# An antibody Fv against Grimontia mycothiol acetyltransferase

Our target is mycothiol acetyltransferase from Grimontia: MVIRQATPSDIDEIFGIYKQIAQTHFDNAPNAFNPPSQEDKRFLLSKIQDDAWWFAVADLKGQIVGYTMARLDKNETVPFLTNALICRLNTIVVDQSIQTKGIGRALIDACKKWAEENGAVEVRLEVMSFNQNAVGFYEHIGFEKLSHTMCLSL

Our starting Fv, numbered sequentially along each chain: VH: EVQLQQSGPGLVKPSQTLSLTCAISGDSVSTFGSSWNWIRQSPSRGLEWLGRTYKKMEWNNDYAVSVKSRITINPDTSKNQFSLQLNSVTPEDTAVYYCARVRIRFVGYYTRRILDVWGQGTMVTVSS VL: QAVVTQPASVSGSPGQSITISCTGTSSDIGRYNYVSWYQQHPGKAPKLIIYEDSKRPSGISYRFSGSKSGNTASLTISGLQAEDEANYYCSSDSFTFSFGGGTKVTVL

Predicted structure:
Amino acid sequence: MVIRQATPSDIDEIFGIYKQIAQTHFDNAPNAFNPPSQEDKRFLLSKIQDDAWWFAVADLKGQIVGYTMARLDKNETVPFLTNALICRLNTIVVDQSIQTKGIGRALIDACKKWAEENGAVEVRLEVMSFNQNAVGFYEHIGFEKLSHTMCLSL
Amino acid sequence: EVQLQQSGPGLVKPSQTLSLTCAISGDSVSTFGSSWNWIRQSPSRGLEWLGRTYKKMEWNNDYAVSVKSRITINPDTSKNQFSLQLNSVTPEDTAVYYCARVRIRFVGYYTRRILDVWGQGTMVTVSS
Amino acid sequence: QAVVTQPASVSGSPGQSITISCTGTSSDIGRYNYVSWYQQHPGKAPKLIIYEDSKRPSGISYRFSGSKSGNTASLTISGLQAEDEANYYCSSDSFTFSFGGGTKVTVL
């Protein structure tokens, strides 16, 4: 299994995996997420081709079995926040049909290595509360809860 | 303080290759979140973006459609430089050529690109 | 080929305010694209004076201000001074940048 940079030729396989997680998020939080659409495919392709986004795939013998995208972020505007460089891990998705273990860890390890090589001091992510399996996975890898996003229905 | 210093010949004959180099101080050509760009300026076309190079996992390039078949931009990490090569030049390629740094910022999911540092410029004349 | 339009020239007397417009399509200048402004004196490289529609880099005089409404960005120079005589260019922050044709400012 090889972790490599995504290319535009990967888009159809990436979108196939994306639709799985997008459907799950819509089913569990329809007020926050739309169902998957073809506009999402153009969005993903634009990020594969964007100089600001790190976009990697897990390639298992020519089959894309997962992907991740991240960016580096530095506060330059808010005076009471530090200006430390951080890696924002925006998305990590593993194909639900694949039984191979360790794909998610391999994608995170590649992101950590890339972030360290570029001077980031930490990796941050957001995960929806309903996704308790992902929360458990991130905590097992060593992520700690940093903050809470809370909502009040009106 | 980031500074960009250009070098290369100012006179090129038609059909030959224009070749320029931009040396970087105060930043690294390999820094993620910056891209290394070439822009030219002529009376007939004004300011025209030509292309860029940048590092993600691998080195990447983006080129303007108008020059895509003739342009190459390469990094040189050992010298902390990047270059422009433009093949098969004509008198219409006569311009002042600038190298420039683009810094990347985010507003939500939208990428913002800021041309914040420019080289001194190199006047390149294409004539016989 | 995106076209961003500026007036060819604008003039004013010392102490007055002038405004330079920069108009494009919604794909060049619009809700999702920010505008930068550059000042260029003869024989010099362009210098960034406004970014993200209205922000000034460190060291740029408060006399320079930027705004955007619809598909039109504006650069205003207040308290016009002789050293403000230069060419001024706008650009979008699009992936390939869309530059205006430039505006020559003359101080009378």

Every structure and outcome here is a computer prediction, and none comes from an experiment.

## The target's D50–W53 loop and its neighbours

We begin with heavy R113→Q, which sharply decreases the predicted affinity. Heavy R113, in CDR-H3, forms salt bridges with D50 and D51, neighbouring acids on a target loop. With glutamine, the antibody can no longer be placed confidently. Glutamine can hydrogen bond but has no charge, which probably makes it a poor partner here. The starting design remains the running best.

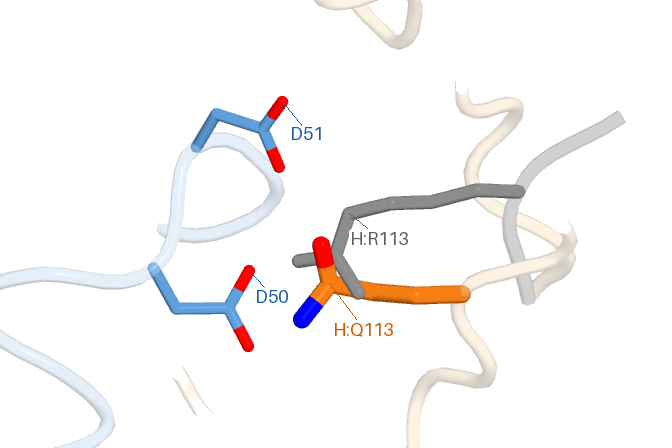
Heavy R113→Q beside target D50 and D51, with the old side chain in gray, the new one in orange and the target's residues in blue. Here and below, any dashes link polar atoms that lie close in one sampled model; the discussion ignores those that don't recur across predictions.

Next is heavy F32→M, and the computed verdict is a badly impaired binder. This CDR-H1 phenylalanine rests against target A52, W53, L72 and W114, a hydrophobic patch. Methionine is hydrophobic too, yet it yields no reliable model of the complex. The patch seems to prefer a flat, rigid ring to a flexible chain.

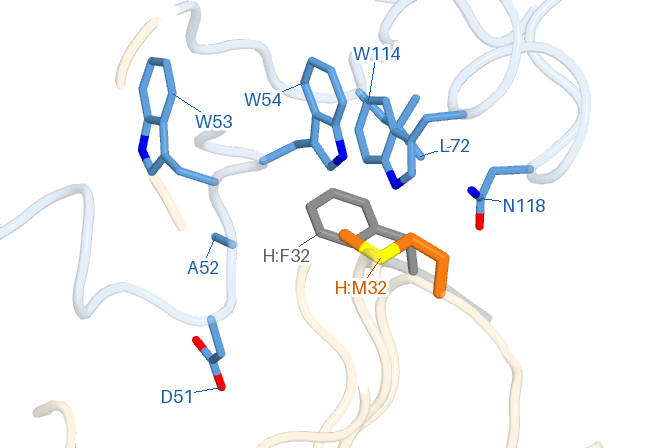
Heavy F32→M among target A52, W53, L72 and W114.

With heavy K56→S, the predicted grip loosens dramatically. The lysine reaches from CDR-H2 to hydrogen bond with the backbone of target I48, D50 and W53, where a helix gives way to the loop. The serine variant has no dependable binding position. Lysine's charged tip suits a cluster of backbone carbonyls, and serine is presumably too short to reach them.

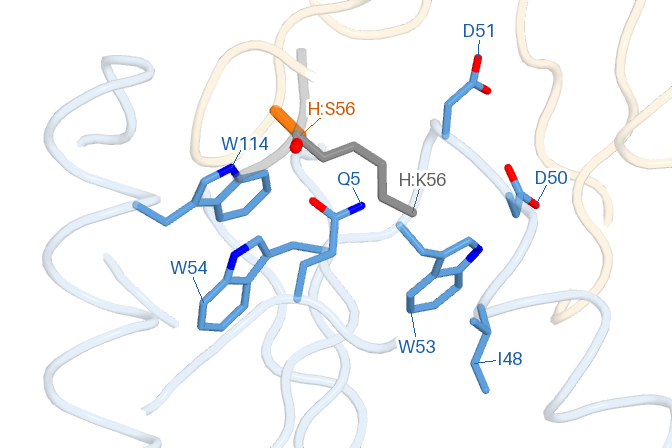
Heavy K56→S with target I48, D50 and W53.

Predicted affinity following heavy R113→K turns out far lower. Lysine keeps the positive charge that faces target D50 and D51, and still the docking becomes uncertain. So charge alone looks insufficient. Arginine's broad, flat guanidinium group may engage both acids in a way that a single amino group cannot.

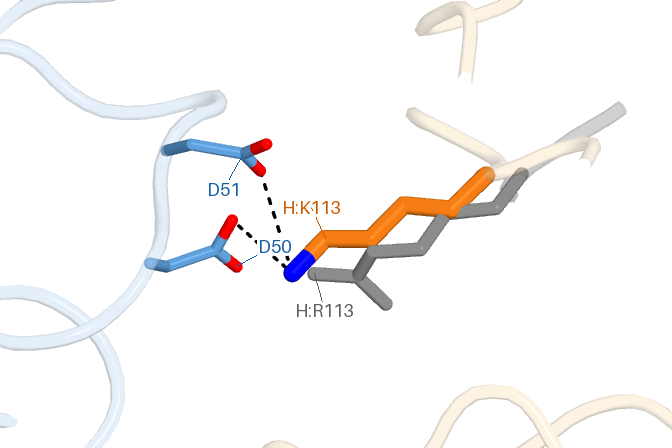
Heavy R113→K beside target D50 and D51.

Introducing heavy F32→W leaves the predicted affinity about the same. Tryptophan keeps the phenylalanine's contacts with target A52, L72 and W114. It gives up W53, picks up R71 and N118, and hydrogen bonds to N118 through its own backbone. A larger ring apparently fits, but the exchange brings no clear gain, so we keep phenylalanine.

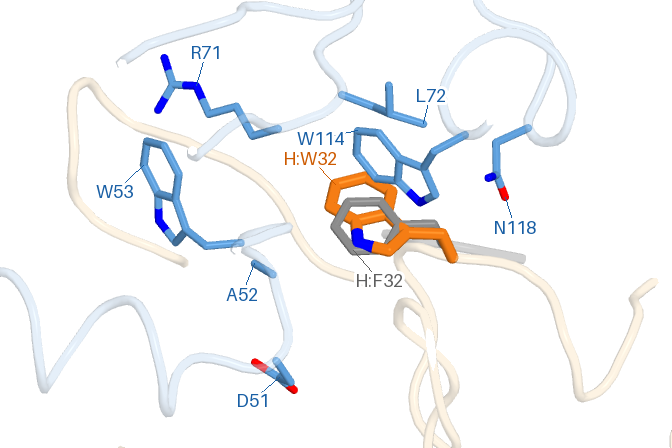
Heavy F32→W among target A52, W53, R71, L72, W114 and N118.

## CDR-L1 and the CDR-H3 loop

For light R31→E, the computed verdict is an improved binder. This reverses a charge in CDR-L1, but neither arginine nor glutamate makes lasting contact with the target, so the contacts do not explain the result. The variant becomes the running best.

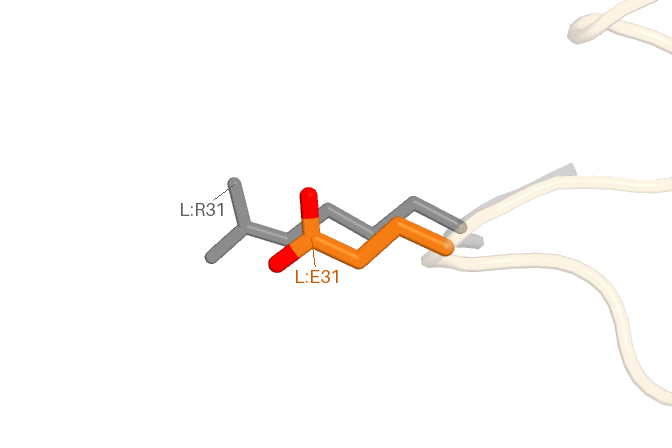
Light R31→E, with the old binder laid onto the new pose and no target residue close enough to draw.

With heavy Y109→R, the modelled grip tightens. In the starting design, this CDR-H3 tyrosine lay against target F43 and W53 and hydrogen bonded with K47 and N90, but in the running best it only brushes W53. Arginine, in turn, only grazes target R71. The tyrosine may have had little left to contribute, though such faint contacts cannot tell us why arginine does better. We carry it forward.

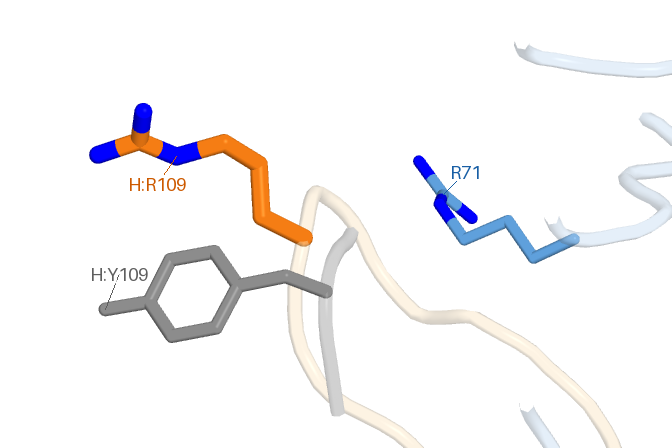
Heavy Y109→R near target R71.

Predicted affinity following light E31→R turns out essentially unchanged. This restores the original residue, and again neither side chain holds on to the target. With heavy R109 present, the earlier advantage of glutamate does not reappear, so we should be wary of drawing a rule about charge here. The running best keeps light E31.

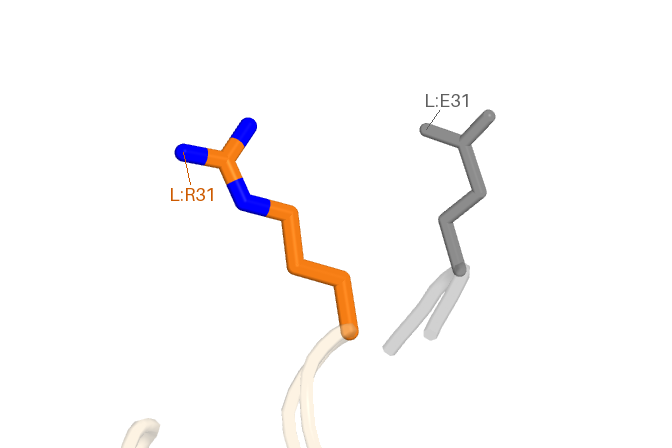
Light E31→R, with no target residue close enough to draw.

## Back to the target's D50–W53 loop

Introducing heavy R52→D greatly decreases the predicted affinity. This CDR-H2 arginine only skims target D51, yet with aspartate the complex cannot be modelled with confidence. A likely reason is that we have put a negative charge beside an acidic loop. A residue with little direct contact can still matter through its charge.

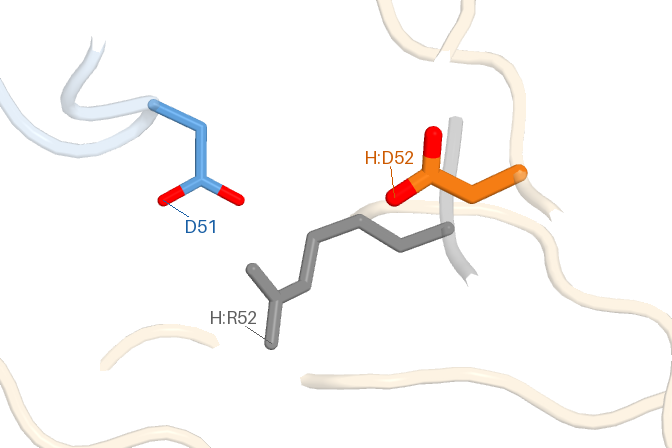
Heavy R52→D near target D51.

For heavy F106→L, the computed verdict is an impaired binder. The CDR-H3 phenylalanine lies against target A52, R71 and L72. Leucine keeps A52 and R71 but loses L72, which suggests that the smaller side chain cannot span the surface from the loop to the neighbouring strand. Phenylalanine stays.

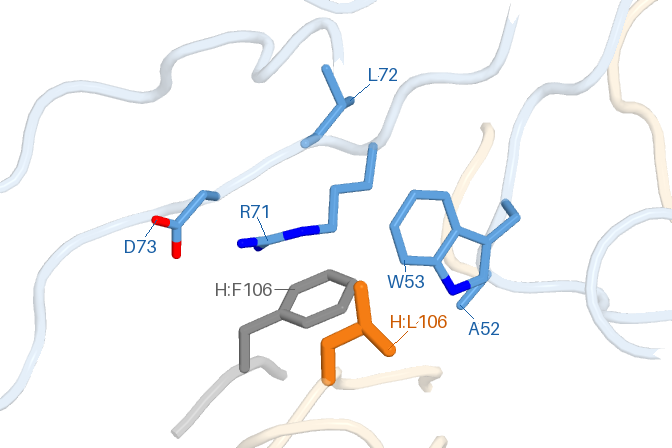
Heavy F106→L with target A52, R71 and L72.

With heavy R113→G, the predicted grip loosens severely. Glycine has no side chain to replace the salt bridges to target D50 and D51, and no trustworthy arrangement emerges. It may also make CDR-H3 floppier, but since glutamine and lysine fare badly too, the simplest reading is that this site needs arginine itself.

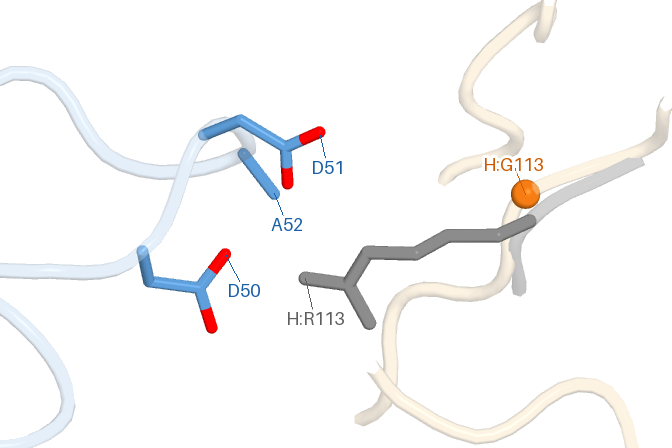
Heavy R113→G, laid onto the earlier design's pose, with target D50, D51 and A52.

## The target's D73–T77 stretch

Predicted affinity following heavy G108→D turns out higher. The CDR-H3 glycine makes only glancing contact with target R71. Aspartate settles along the end of that strand and the loop beyond it. Its backbone hydrogen bonds to target D73 and to the backbone of K74. It also nestles against E76 and T77, hydrogen bonding to their backbone and to the T77 side chain.

Notice that an acid is accepted near target D73 and E76, probably because a short carboxylate is a good partner for backbone NH groups and a threonine hydroxyl. Elsewhere, heavy F32 gains contact with target N118, heavy K56 with D51 and heavy M57 with A56, while heavy F106 loses R71. This is our new running best.

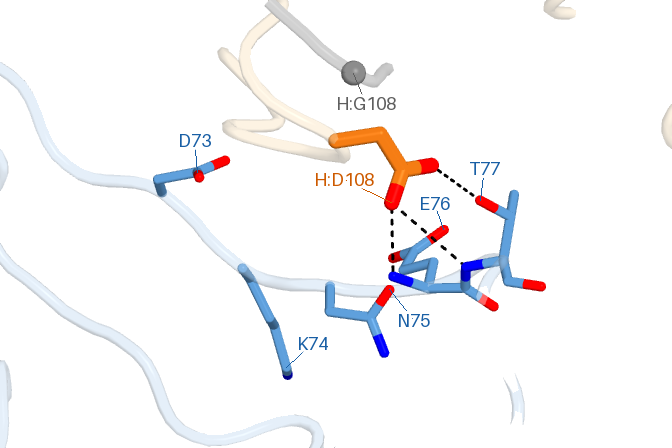
Heavy G108→D along target D73, K74, N75, E76 and T77, with the old binder laid onto the new pose.

## Where CDR-H1 and CDR-H2 meet the target

Introducing heavy K56→W sharply decreases the predicted affinity. The lysine now lies against target Q5 and D51 while still bonding to the backbone of I48, D50 and W53. With tryptophan, the antibody's placement is unresolved. Small serine and bulky tryptophan both do poorly, which points to a need for a long, slender side chain with a charged tip.

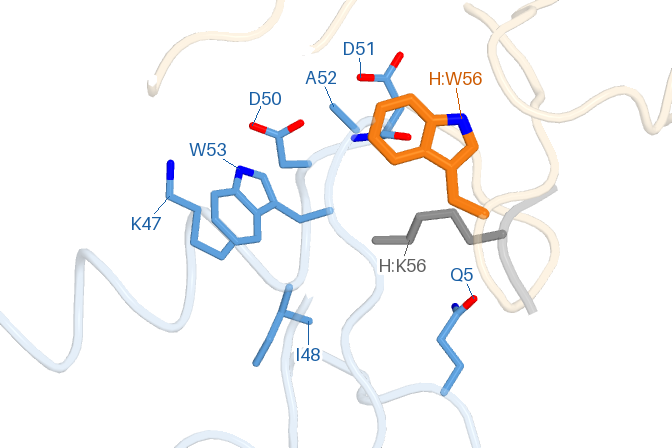
Heavy K56→W, laid onto the earlier design's pose, with target Q5, I48, D50, D51 and W53.

For heavy F32→I, the computed verdict is a much weaker binder. The phenylalanine at this point touches target L72, W114 and N118, and isoleucine retains only N118. The effects spread: heavy K56 loses its bond to target I48 and its contact with D51, and heavy D108 loses its backbone bond to D73. A new contact between light F95 and target D51 does not make up for that. Taken with methionine and tryptophan, this suggests that the position needs an aromatic ring.

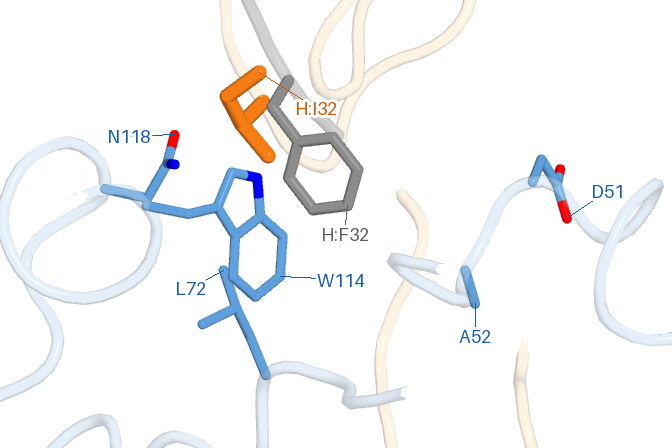
Heavy F32→I with target L72, W114 and N118.

With heavy S35→L, the modelled grip tightens. The CDR-H1 serine scarcely reaches target D51, whereas leucine sits against it. Heavy R52 now also presses on D51 and forms a salt bridge with it, and heavy M57 gains contact with target I3. Leucine beside an acid may seem odd, but it plausibly fills a gap and shelters the new salt bridge from water. We keep it.

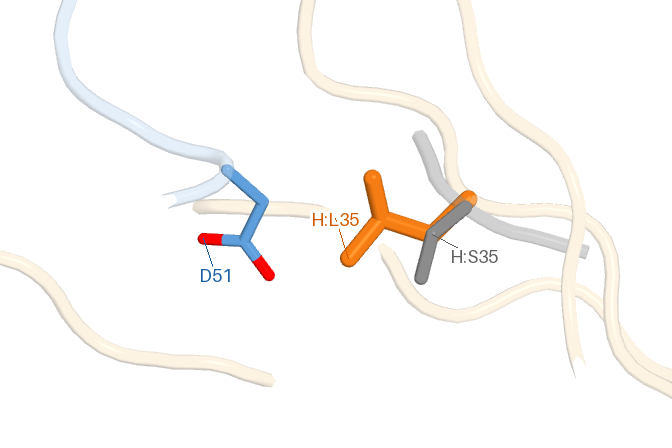
Heavy S35→L beside target D51.

## The interface as a whole

The best design overall carries heavy S35→L + heavy G108→D + heavy Y109→R + light R31→E. It is predicted to bind far better than the starting design, with a confidently modelled interface.

Its sequence is: VH: EVQLQQSGPGLVKPSQTLSLTCAISGDSVSTFGSLWNWIRQSPSRGLEWLGRTYKKMEWNNDYAVSVKSRITINPDTSKNQFSLQLNSVTPEDTAVYYCARVRIRFVDRYTRRILDVWGQGTMVTVSS VL: QAVVTQPASVSGSPGQSITISCTGTSSDIGEYNYVSWYQQHPGKAPKLIIYEDSKRPSGISYRFSGSKSGNTASLTISGLQAEDEANYYCSSDSFTFSFGGGTKVTVL

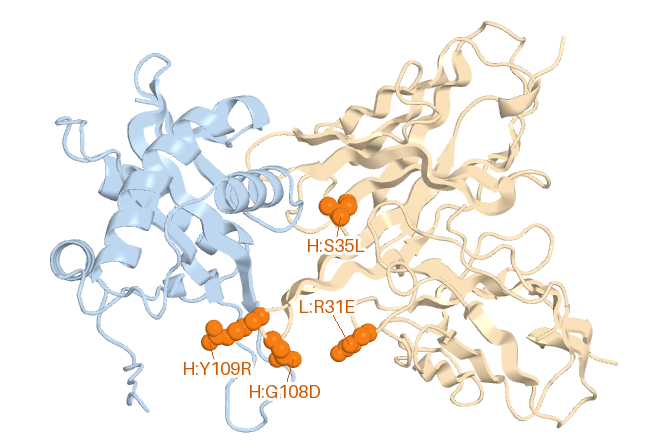
The whole final complex, with the target in pale blue, the binder in pale orange and the side chains that differ from the start as orange spheres.

So what does this target want? The predictions favor a heavy chain that surrounds the acidic D50–W53 loop with specific positive side chains: arginine at heavy 113 for target D50 and D51, arginine at heavy 52 for D51, and lysine at heavy 56 for the backbone. Leucine at heavy 35 adds close packing against D51.

Around target A52 and L72, they favor aromatic rings: phenylalanine or tryptophan at heavy 32, which also reaches W114, and phenylalanine at heavy 106. Along target D73–T77, they favor aspartate at heavy 108 for its hydrogen bonds. Heavy M57, E58 and N60 around target Q5, and the salt bridge from heavy R105 to target E76, appear in both the first and final models, but no trial tests them.

Two preferences are less well understood. Arginine is favored over tyrosine at heavy 109, but in the final model it bonds to target R71 and D73 through its backbone and sits near the like charge of target R88. Light 31 shows no consistent preference.

The predictions argue against an acid at heavy 52, against trading the rings at heavy 32 and 106 for nonaromatic side chains, and against replacing heavy K56 or R113, even when the replacement is as conservative as lysine for arginine.